Shaping an antibody against a Gemmata helix-turn-helix protein

A phenylalanine in a proline-rich loop near the N-terminus marks this site on the target, a helix-turn-helix domain protein from Gemmata. The binder is an antibody Fv. All structures and binding outcomes here are computed predictions, with no affinity measurements behind them.

Target: MARPATPMFPEPTAEEICSEGALSPDGAAEFTSLSRPEIDRAIARGEIEIFRYGRRVLIAKREAVRWLATYLEASRQNAGRI

Starting antibody: VH: QVQLVESGGGVVQPGRSLRLSCAASGFNFIFFNMHWIRQSPGKGLEWVAIIKASDGRKYYADSVKGRFTISRDNSKNTLYLQMNSLRAEDTAVYYCAKNTPGSEYRNYAMGVWGQGTTVTVSS VL: DIQMTQSPSTLSTSVGDRVTITCRASQSVYSRLAWYQQKPGKAPKLLIYKASTLQSGVPSRFSGSGSGTEFTLTISSLQPDDFATYYCQQNYYGITFGQGTKLEIK

In silico complex, binder last:
């Protein structure tokens, strides 16, 4: 039985990424208590990972949590802006 | 404009150390995986290291593992490469690079590169 | 380690020609393949990622295709600005670059 090379960077499955659900951009804004334009800017800058199904954009809930935590840490370093 | 500017290259003897810096501007540095890549006439392009934005985990090419350390200072928007026990084979132009923005699988392509800094290791 | 083999190593060609450069991986990398252009004295520039997705700002005469172990970069009508060295890069099993293909004026 031959073993293929192991990926150096573990790739999460779609199931793992979406294990806690997914949000629309409006849902992500509501979930994070940020404005929809703030979410749209994060998407455009590539700061937050998205999935596309046709015209739909989805954000895994666990990605929204990760992004929010990073955003809040960046805001604290900039004299406490939130 | 996204910019990456490397510094800290130079000429050093084998066994010595150097620290490279990469100053980042024009994007929210803290959100992006960052890479070091080097290029030499003998080996072409060779990926050196990554530091991941999500969890701070660091991964290295086997050729530098144990000798090089990648790090970042998010308050200064600066990426570093500490290079210890330098060898002649480490002679190269060193680039820092910003990871390509978003996909569902965290793509590892280098969308923006700095201009590079030259490291020469010779007796 | 995964090996990335490009062919040809050097290609002599003329403005207006259709150019195809090939990249072969020693194991399947699925679609985790990028293409870069590099001109002398400059850093590489990303052209294509995920095998076939064109990077923003890259002219539409560039295209990528393939999956698994065989990939191609195509330039539909070569322009003077396209004479450069081209590299493929896999990013499934770590990160590995091909050895490059130099595109020269005939």
């Amino acid at each position: 039985m031959a073993r293929p090379a192991t990926p150096m960077f573990p790739e999460p499955t779609a199931e793992e990424i979406c294990s806690e659900g997914a949000l629309s951009p409006d849902g992500a804004a509501e979930f994070t208590s940020l404005s929809r334009p703030e979410i749209d800017r994060a998407i455009a800058r590539g700061e937050i990972e998205i999935f596309r199904y046709g015209r739909r954009v989805l954000i895994a809930k666990r990605e929204a949590v990760r992004w929010l935590a990073t955003y809040l840490e960046a805001s604290r370093q900039n004299a406490g802006r939130i | 404009q996204v910019q990456l500017v490397e510094s800290g290259g130079g000429v050093v003897q084998p066994g010595r150390s150097l620290r490279l810096s990469c100053a980042a501007s024009g994007f929210n540095f803290i959100f992006f995986n960052m890479h070091w890549i080097r290029q030499s006439p003998g080996k072409g392009l060779e990926w050196v290291a990554i530091i991941k934005a999500s969890d701070g985990r660091k991964y290295y090419a086997d050729s530098v593992k144990g000798r090089f350390t990648i790090s970042r200072d998010n308050s200064k928007n600066t990426l570093y490469l500490q290079m210890n026990s330098l060898r002649a084979e480490d002679t190269a132009v060193y680039y820092c690079a910003k990871n390509t923005p978003g996909s569902e699988y965290r793509n590892y392509a280098m969308g923006v590169w700095g201009q590079g800094t030259t490291v020469t290791v010779s007796s | 380690d995964i090996q990335m083999t490009q062919s040809p190593s050097t290609l002599s060609t003329s403005v207006g020609d259709r150019v195809t450069i090939t990249c072969r991986a020693s194991q399947s990398v699925y679609s985790r393949l990028a293409w870069y252009q590099q001109k002398p004295g400059k850093a590489p520039k990303l052209l294509i990622y995920k095998a076939s997705t064109l990077q923003s700002g890259v002219p539409s005469r560039f295209s990528g295709s393939g999956s698994g172990t065989e990939f191609t970069l195509t330039i539909s009508s070569l322009q003077p600005d396209d004479f450069a060295t081209y590299y493929c890069q896999q990013n499934y099993y770590g990160i590995t670059f091909g050895q490059g293909t130099k595109l020269e004026i005939k």

Numbering is sequential along each chain. Antibody residues are labelled heavy or light; all others are the target's. Initially, heavy Trp47, Ile50, Tyr59 and Tyr108 and light Ile95 surround that phenylalanine, Phe9, while heavy CDR-H1 rests around Glu47. Each round is compared with the reference, the best design so far.

Round 1. Q: What is your verdict on heavy p.Ile30Gln/p.Phe31Arg/p.Tyr59Ser with light p.Tyr92Ile: help, hindrance or neither? A: A predicted hindrance. In the reference, heavy Phe31 lies against Glu47, Trp67, Thr70 and Tyr71, heavy Ile30 meets Thr70, and the tyrosines cover Pro7 to Phe9. The variant has no reliable placement. Lost hydrophobic packing is a plausible cause, though no swap is isolated.

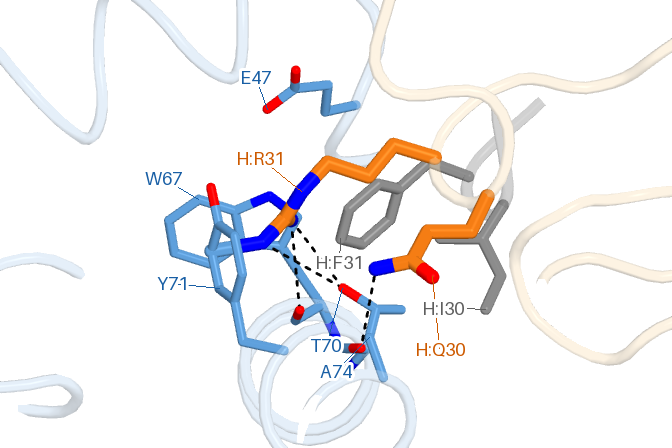
Heavy p.Ile30Gln/p.Phe31Arg near Glu47, Trp67, Thr70 and Tyr71, with old side chains gray, new ones orange and target residues blue. Only one of the repeated predictions is pictured each time, with dashes for its possible hydrogen bonds; a bond that most other predictions lack is treated as absent in the text.

Round 2. Q: Would heavy p.Arg106Val bind weaker than the reference, or stronger? A: Probably neither; roughly equal in the model. This CDR-H3 arginine forms salt bridges with Glu49 and Glu63 but sits near Arg66. Valine keeps only the Glu49 packing, so lost attraction and relieved repulsion may cancel.

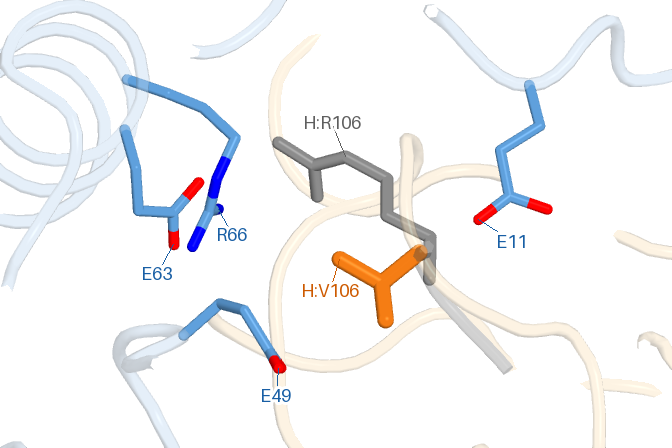
Heavy p.Arg106Val with Glu49, Glu63 and Arg66.

Round 3. Q: Is heavy p.Ser54Gly harmful or helpful? A: Neither, the prediction suggests. This CDR-H2 serine only grazes Arg66 and glycine makes no lasting contact, so little seems at stake.

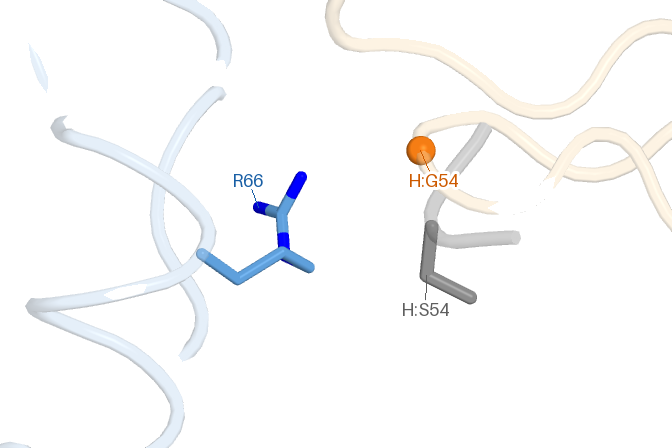
Heavy p.Ser54Gly beside Arg66.

Round 4. Q: How would you summarise the effect of heavy p.Asn28Arg/p.Pro101Arg/p.Glu104Pro? A: Enhanced predicted binding, making this the reference. Heavy Arg28 replaces a hydrogen bond to Glu47 with a salt bridge and leans on Tyr71, despite nearby Arg45. In CDR-H3, two marginal positions engage: heavy Arg101 meets Gly46 and hydrogen-bonds to the Ile48 backbone, and heavy Pro104 rests on Arg66. Heavy Gly102 also pairs backbones with Gly46. Positive charge may suit this glutamate-bearing loop, but the credit belongs to the set.

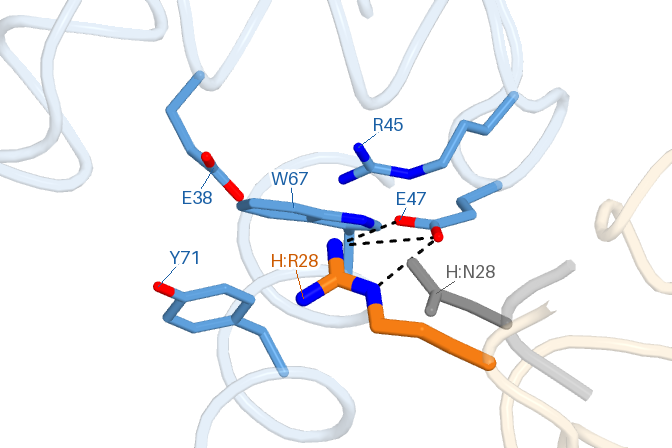
Heavy p.Asn28Arg with Glu38, Arg45, Glu47 and Tyr71.

Round 5. Q: Is binding lower or higher after heavy p.Arg28Ile/p.Arg106Gln/p.Tyr108Trp with light p.Ile95Phe? A: Lower, as modelled. Heavy Ile28 cannot keep the Glu47 salt bridge, and heavy Trp108 loses tyrosine's contact with Phe9; either could matter. Light Phe95 still meets Phe9, and heavy position 106 is marginal before and after.

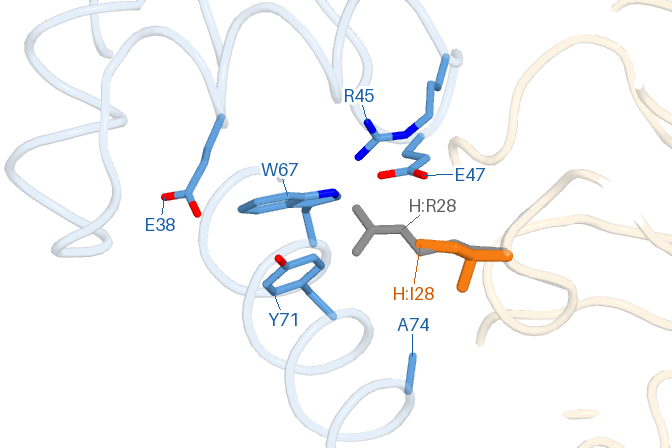
Heavy p.Arg28Ile with Glu47, Tyr71 and Ala74.

Round 6. Q: Does heavy p.Phe32Thr help, hinder or do neither? A: It hinders predicted binding. The CDR-H1 ring covers Gly46 and Glu47, which threonine fails to hold. Heavy Arg101 and Gly102 also lose Gly46, and gains elsewhere do not compensate. Glycine leaves the target's backbone exposed, and a broad ring probably suits that surface.

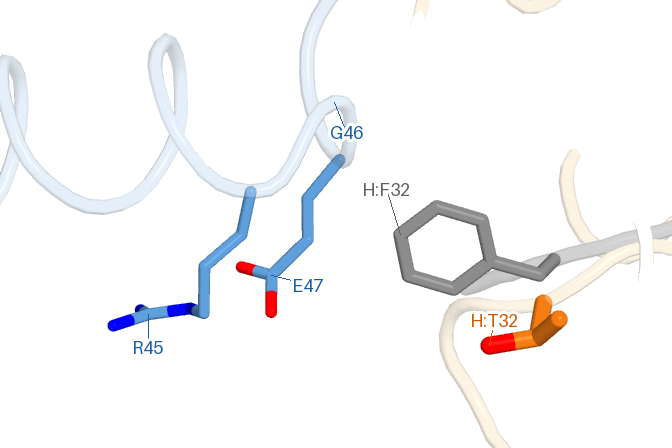
Heavy p.Phe32Thr beside Gly46 and Glu47.

Round 7. Q: Would heavy p.Thr100Val/p.Asn107Tyr with light p.Gly94Thr bind weaker or stronger? A: Far weaker, by prediction, with no dependable pose. Neither original heavy residue holds the target, and light Gly94 only brushes Met8 and Phe9. Contacts explain little; altered loop shape is a possibility.

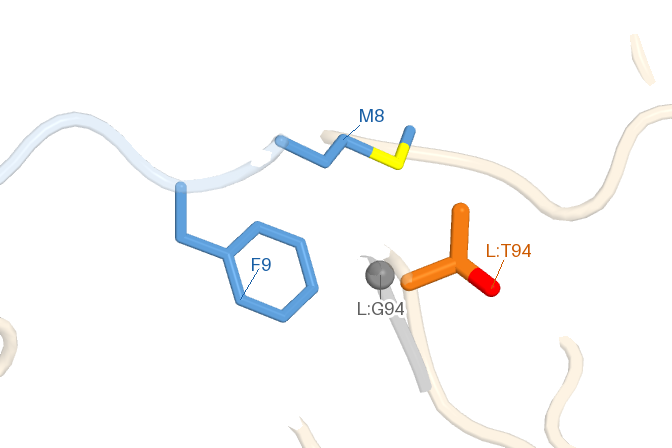
Light p.Gly94Thr near Met8 and Phe9.

Round 8. Q: Is heavy p.Arg101Asn/p.Gly102Leu/p.Tyr108Trp harmful or helpful? A: Harmful, apparently, and the model cannot place it confidently. The swaps replace the residues bonding to the Ile48 and Gly46 backbones, along with a Phe9 contact. Leucine may disfavor the close approach glycine allows, though it is not tested alone.

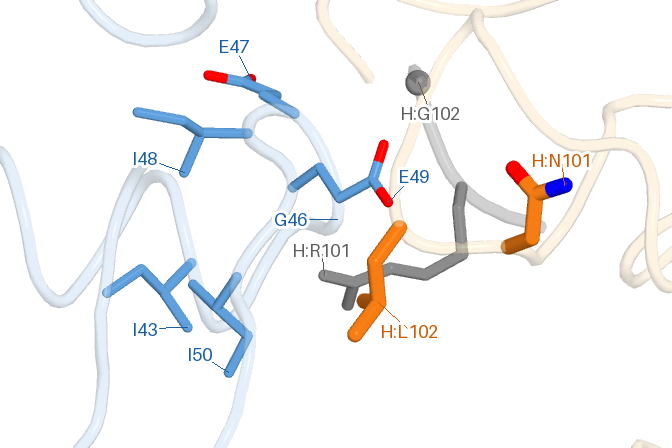
Heavy p.Arg101Asn/p.Gly102Leu with Gly46, Ile48 and Glu49.

Round 9. Q: What follows from heavy p.Ser103Lys with light p.Tyr93Asp/p.Ile95Val? A: Reduced predicted binding. Heavy Lys103, despite its charge, barely reaches Glu49, where serine packs. In CDR-L3, light Asp93 gains a hydrogen bond to the Met8 backbone but keeps only Pro7 of tyrosine's Ala5-to-Pro7 footprint, while light Val95 retains Phe9. Light Gln27 also lets go, so thinner coverage of the N-terminal loop may contribute.

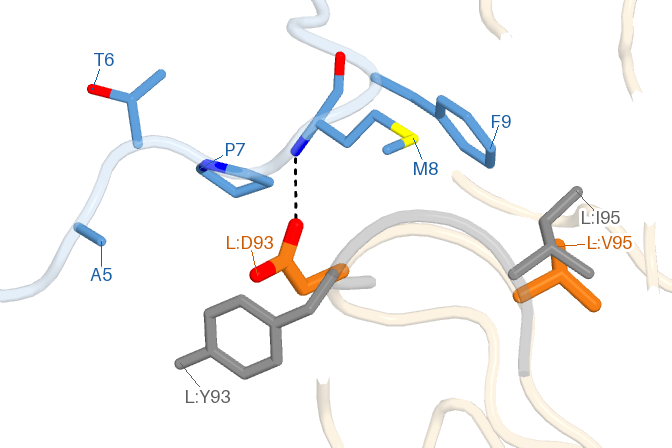
Light p.Tyr93Asp/p.Ile95Val along Ala5 to Phe9.

Round 10. Q: Is binding lower or higher after heavy p.Arg57Lys? A: Neither; it is computed to be essentially the same. The swap preserves charge, and neither CDR-H2 side chain steadily touches the target.

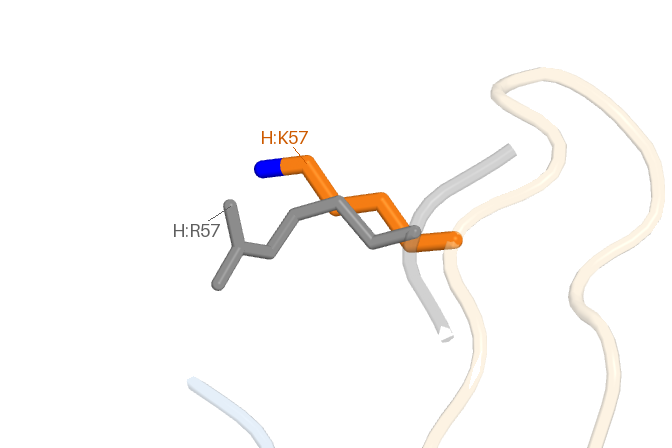
Heavy p.Arg57Lys, with no target residue close enough to draw.

Round 11. Q: Your verdict on heavy p.Ser54Asp/p.Arg106Tyr/p.Asn107Tyr with light p.Asn91Tyr? A: A predicted help, and the new reference. Where arginine now only skims Glu11, heavy Tyr106 packs against Glu11, Pro12 and Ile17 and hydrogen-bonds to the Pro12 backbone. The other swapped residues touch only faintly, while heavy Arg101 trades Gly46 packing for a Glu49 salt bridge. An aromatic ring against proline and isoleucine is an attractive explanation, though not an isolated one.

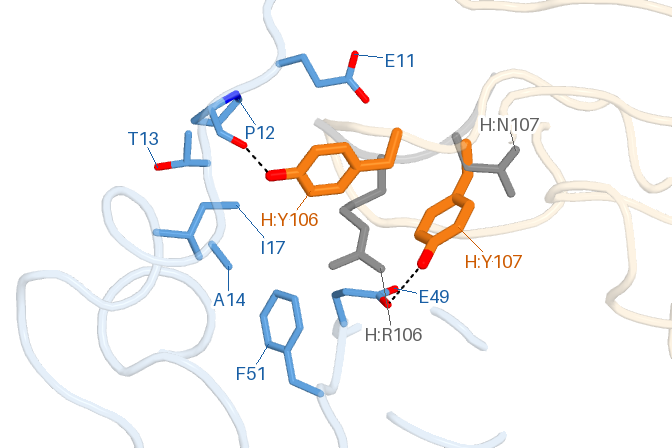
Heavy p.Arg106Tyr/p.Asn107Tyr with Glu11, Pro12, Ile17 and Glu49.

Round 12. Q: Would heavy p.Asp54Gln/p.Tyr105Trp/p.Tyr106Phe with light p.Gln27Asn bind weaker or stronger? A: Roughly equally, the model suggests, so the reference stands. Heavy Trp105 keeps Pro12 and Ile17; heavy Phe106 loses Pro12 but retains Glu11 and Ile17. Heavy Gln54 settles against Arg66, while light Asn27 releases Pro4 and Ala5. The rings may matter more than their hydroxyls, although opposing effects could cancel.

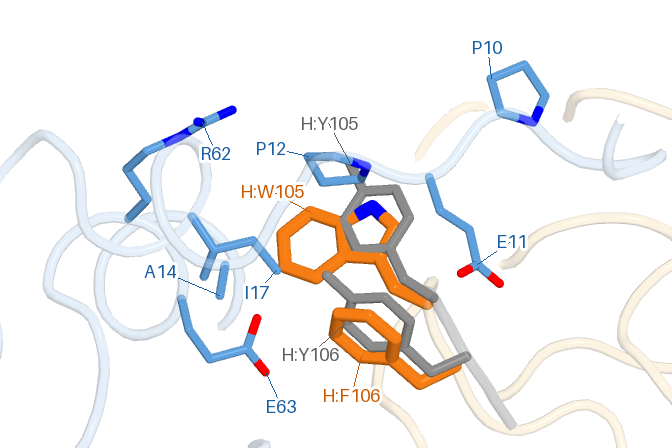
Heavy p.Tyr105Trp/p.Tyr106Phe with Glu11, Pro12 and Ile17.

Round 13. Q: Is heavy p.Ser103Asn/p.Tyr106Asn/p.Tyr107Trp/p.Tyr108Arg harmful or helpful? A: Very harmful to predicted binding. CDR-H3 changes partners: heavy Asn103 moves from Glu49 to Arg66, heavy Asn106 abandons Pro12 and Ile17 for Phe9 to Glu11, heavy Trp107 reaches Met8, Phe9 and Glu11, and heavy Arg108 leaves Phe9 for a Glu49 salt bridge. Light Tyr92 and Ile95 lose their packing too. The new bonds apparently cannot replace the original fit.

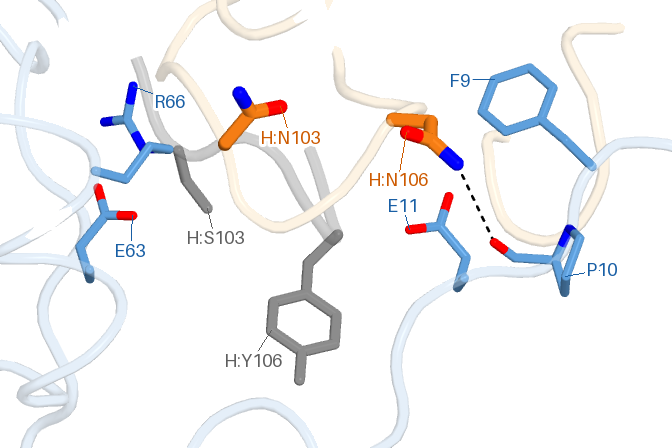
Heavy p.Ser103Asn/p.Tyr106Asn with Phe9, Glu11 and Arg66, the old binder laid onto the new pose.

Round 14. Q: How would you sum up heavy p.Arg57Lys/p.Asn99Asp with light p.Gly94Thr? A: Sharply reduced binding is expected. Light Thr94 presses on Met8, which glycine only brushes, and heavy Tyr106 loses its Pro12 hydrogen bond. Neither heavy position holds the target before or after, so contacts hardly account for so large a drop.

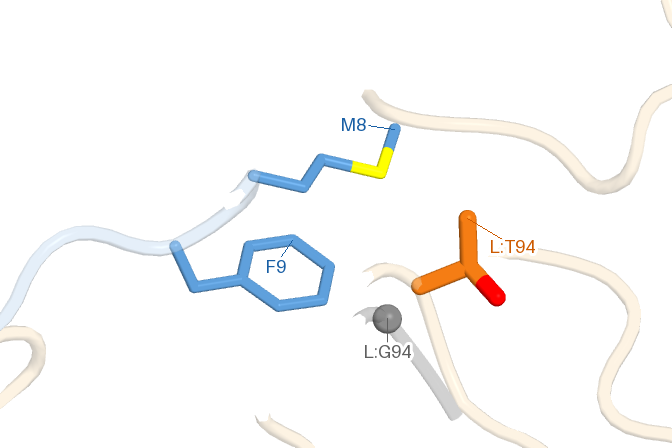
Light p.Gly94Thr with Met8 and Phe9.

Round 15. Q: Is binding lower or higher after light p.Gly94Thr alone? A: Lower, by prediction. Threonine again gains Met8, but light Tyr93 loses Ala5 and heavy Tyr106 its Pro12 bond. A branched side chain probably crowds or stiffens CDR-L3. The steeper fall in round 14 hints at an added cost from heavy Asp99, since heavy Lys57 is neutral in round 10.

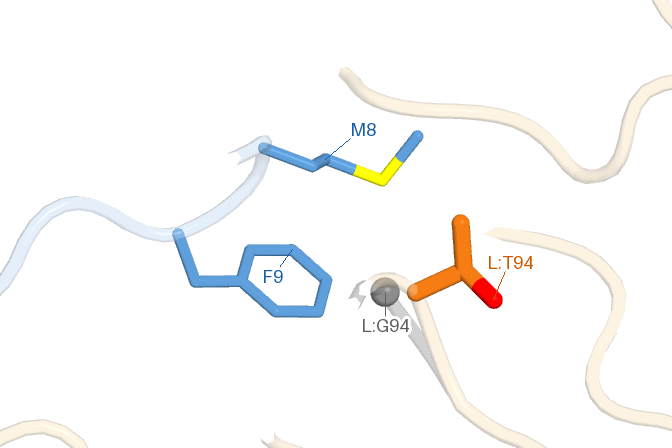
Light p.Gly94Thr beside Met8 and Phe9.

Round 16. Q: Is heavy p.Ala109Gly a help, a hindrance or neither? A: A large predicted help, and it becomes the reference. Neither residue holds the target, so the effect looks indirect: glycine may let CDR-H3 settle differently. Heavy Ile50 gains Met8, heavy Lys52 hydrogen-bonds to its backbone, and heavy Arg57 reaches Thr6. Meanwhile heavy Tyr59 releases Phe9, and Glu49 loses the heavy Arg101 salt bridge and heavy Ser103 packing.

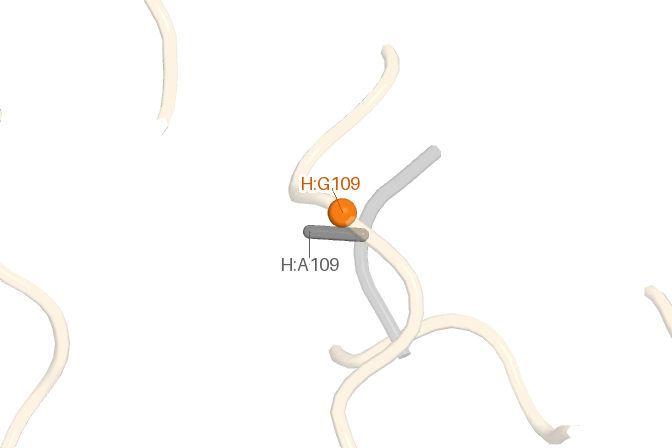
Heavy p.Ala109Gly, with no target residue near enough to draw.

Round 17. Q: Would heavy p.Ser103Tyr/p.Tyr106Leu with light p.Arg32Asn/p.Tyr93Lys bind weaker or stronger? A: Much weaker, according to the model. Heavy Leu106 keeps Glu11 but loses Pro12, Glu49 and Phe51. Light Asn32 drops the Glu11 salt bridge, though light Lys50 forms another, and CDR-H2 loses contacts with Thr6 and Met8. Heavy Tyr103 expands serine's Glu49 hydrogen bond into packing along Glu47 to Glu49, and light Lys93 newly meets Ala5, but the losses seem to dominate.

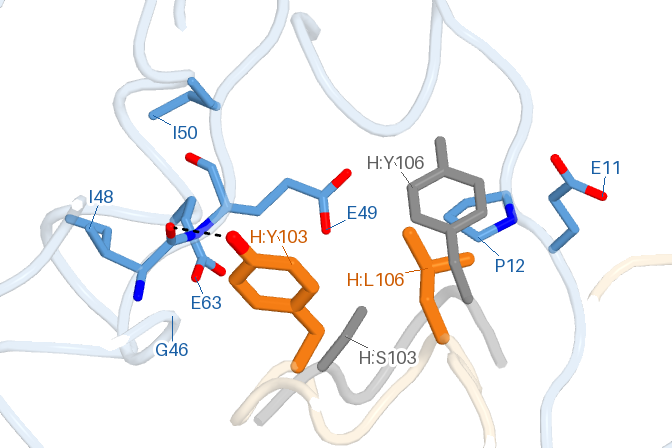
Heavy p.Ser103Tyr/p.Tyr106Leu with Glu11, Pro12, Ile48 and Glu49.

The best design comes from round 16. It carries heavy p.Asn28Arg/p.Ser54Asp/p.Pro101Arg/p.Glu104Pro/p.Arg106Tyr/p.Asn107Tyr/p.Ala109Gly and light p.Asn91Tyr, and is predicted to bind far better than the start, with a confidently modelled interface.

Final antibody: VH: QVQLVESGGGVVQPGRSLRLSCAASGFRFIFFNMHWIRQSPGKGLEWVAIIKADDGRKYYADSVKGRFTISRDNSKNTLYLQMNSLRAEDTAVYYCAKNTRGSPYYYYGMGVWGQGTTVTVSS VL: DIQMTQSPSTLSTSVGDRVTITCRASQSVYSRLAWYQQKPGKAPKLLIYKASTLQSGVPSRFSGSGSGTEFTLTISSLQPDDFATYYCQQYYYGITFGQGTKLEIK

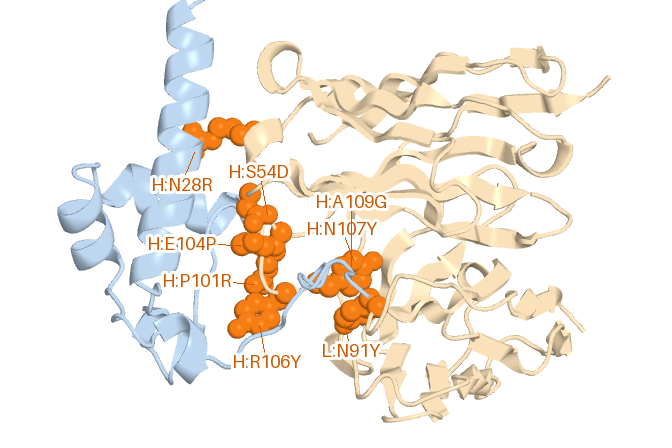
The whole final complex, target pale blue and binder pale orange, with side chains changed from the start as orange spheres.

What does this target want? The predictions favor aromatic packing with well-placed charges. Around Gly46, Glu47 and the Trp67–Tyr71 helix, they favor phenylalanines at heavy 31 and 32, beside heavy Arg28, which finally bridges to Glu38 and Glu47. The Pro12 region suits rings at heavy 105 and 106, with light Arg32 countering Glu11. Glu49 takes hydrogen bonds from heavy Ser103 and Tyr108. Met8 and Phe9 suit the hydrophobic cradle of heavy Trp47, Ile50, Tyr59 and Tyr107 and light Ile95.

The predictions also favor glycine at heavy 109 and light 94 and, less certainly, at heavy 102. They discourage threonine at heavy 32 or light 94, and wholesale replacement of the CDR-H3 tyrosines, even when new contacts appear. Single swaps give the firmest of these lessons; the rest lean on grouped swaps and modelled contacts.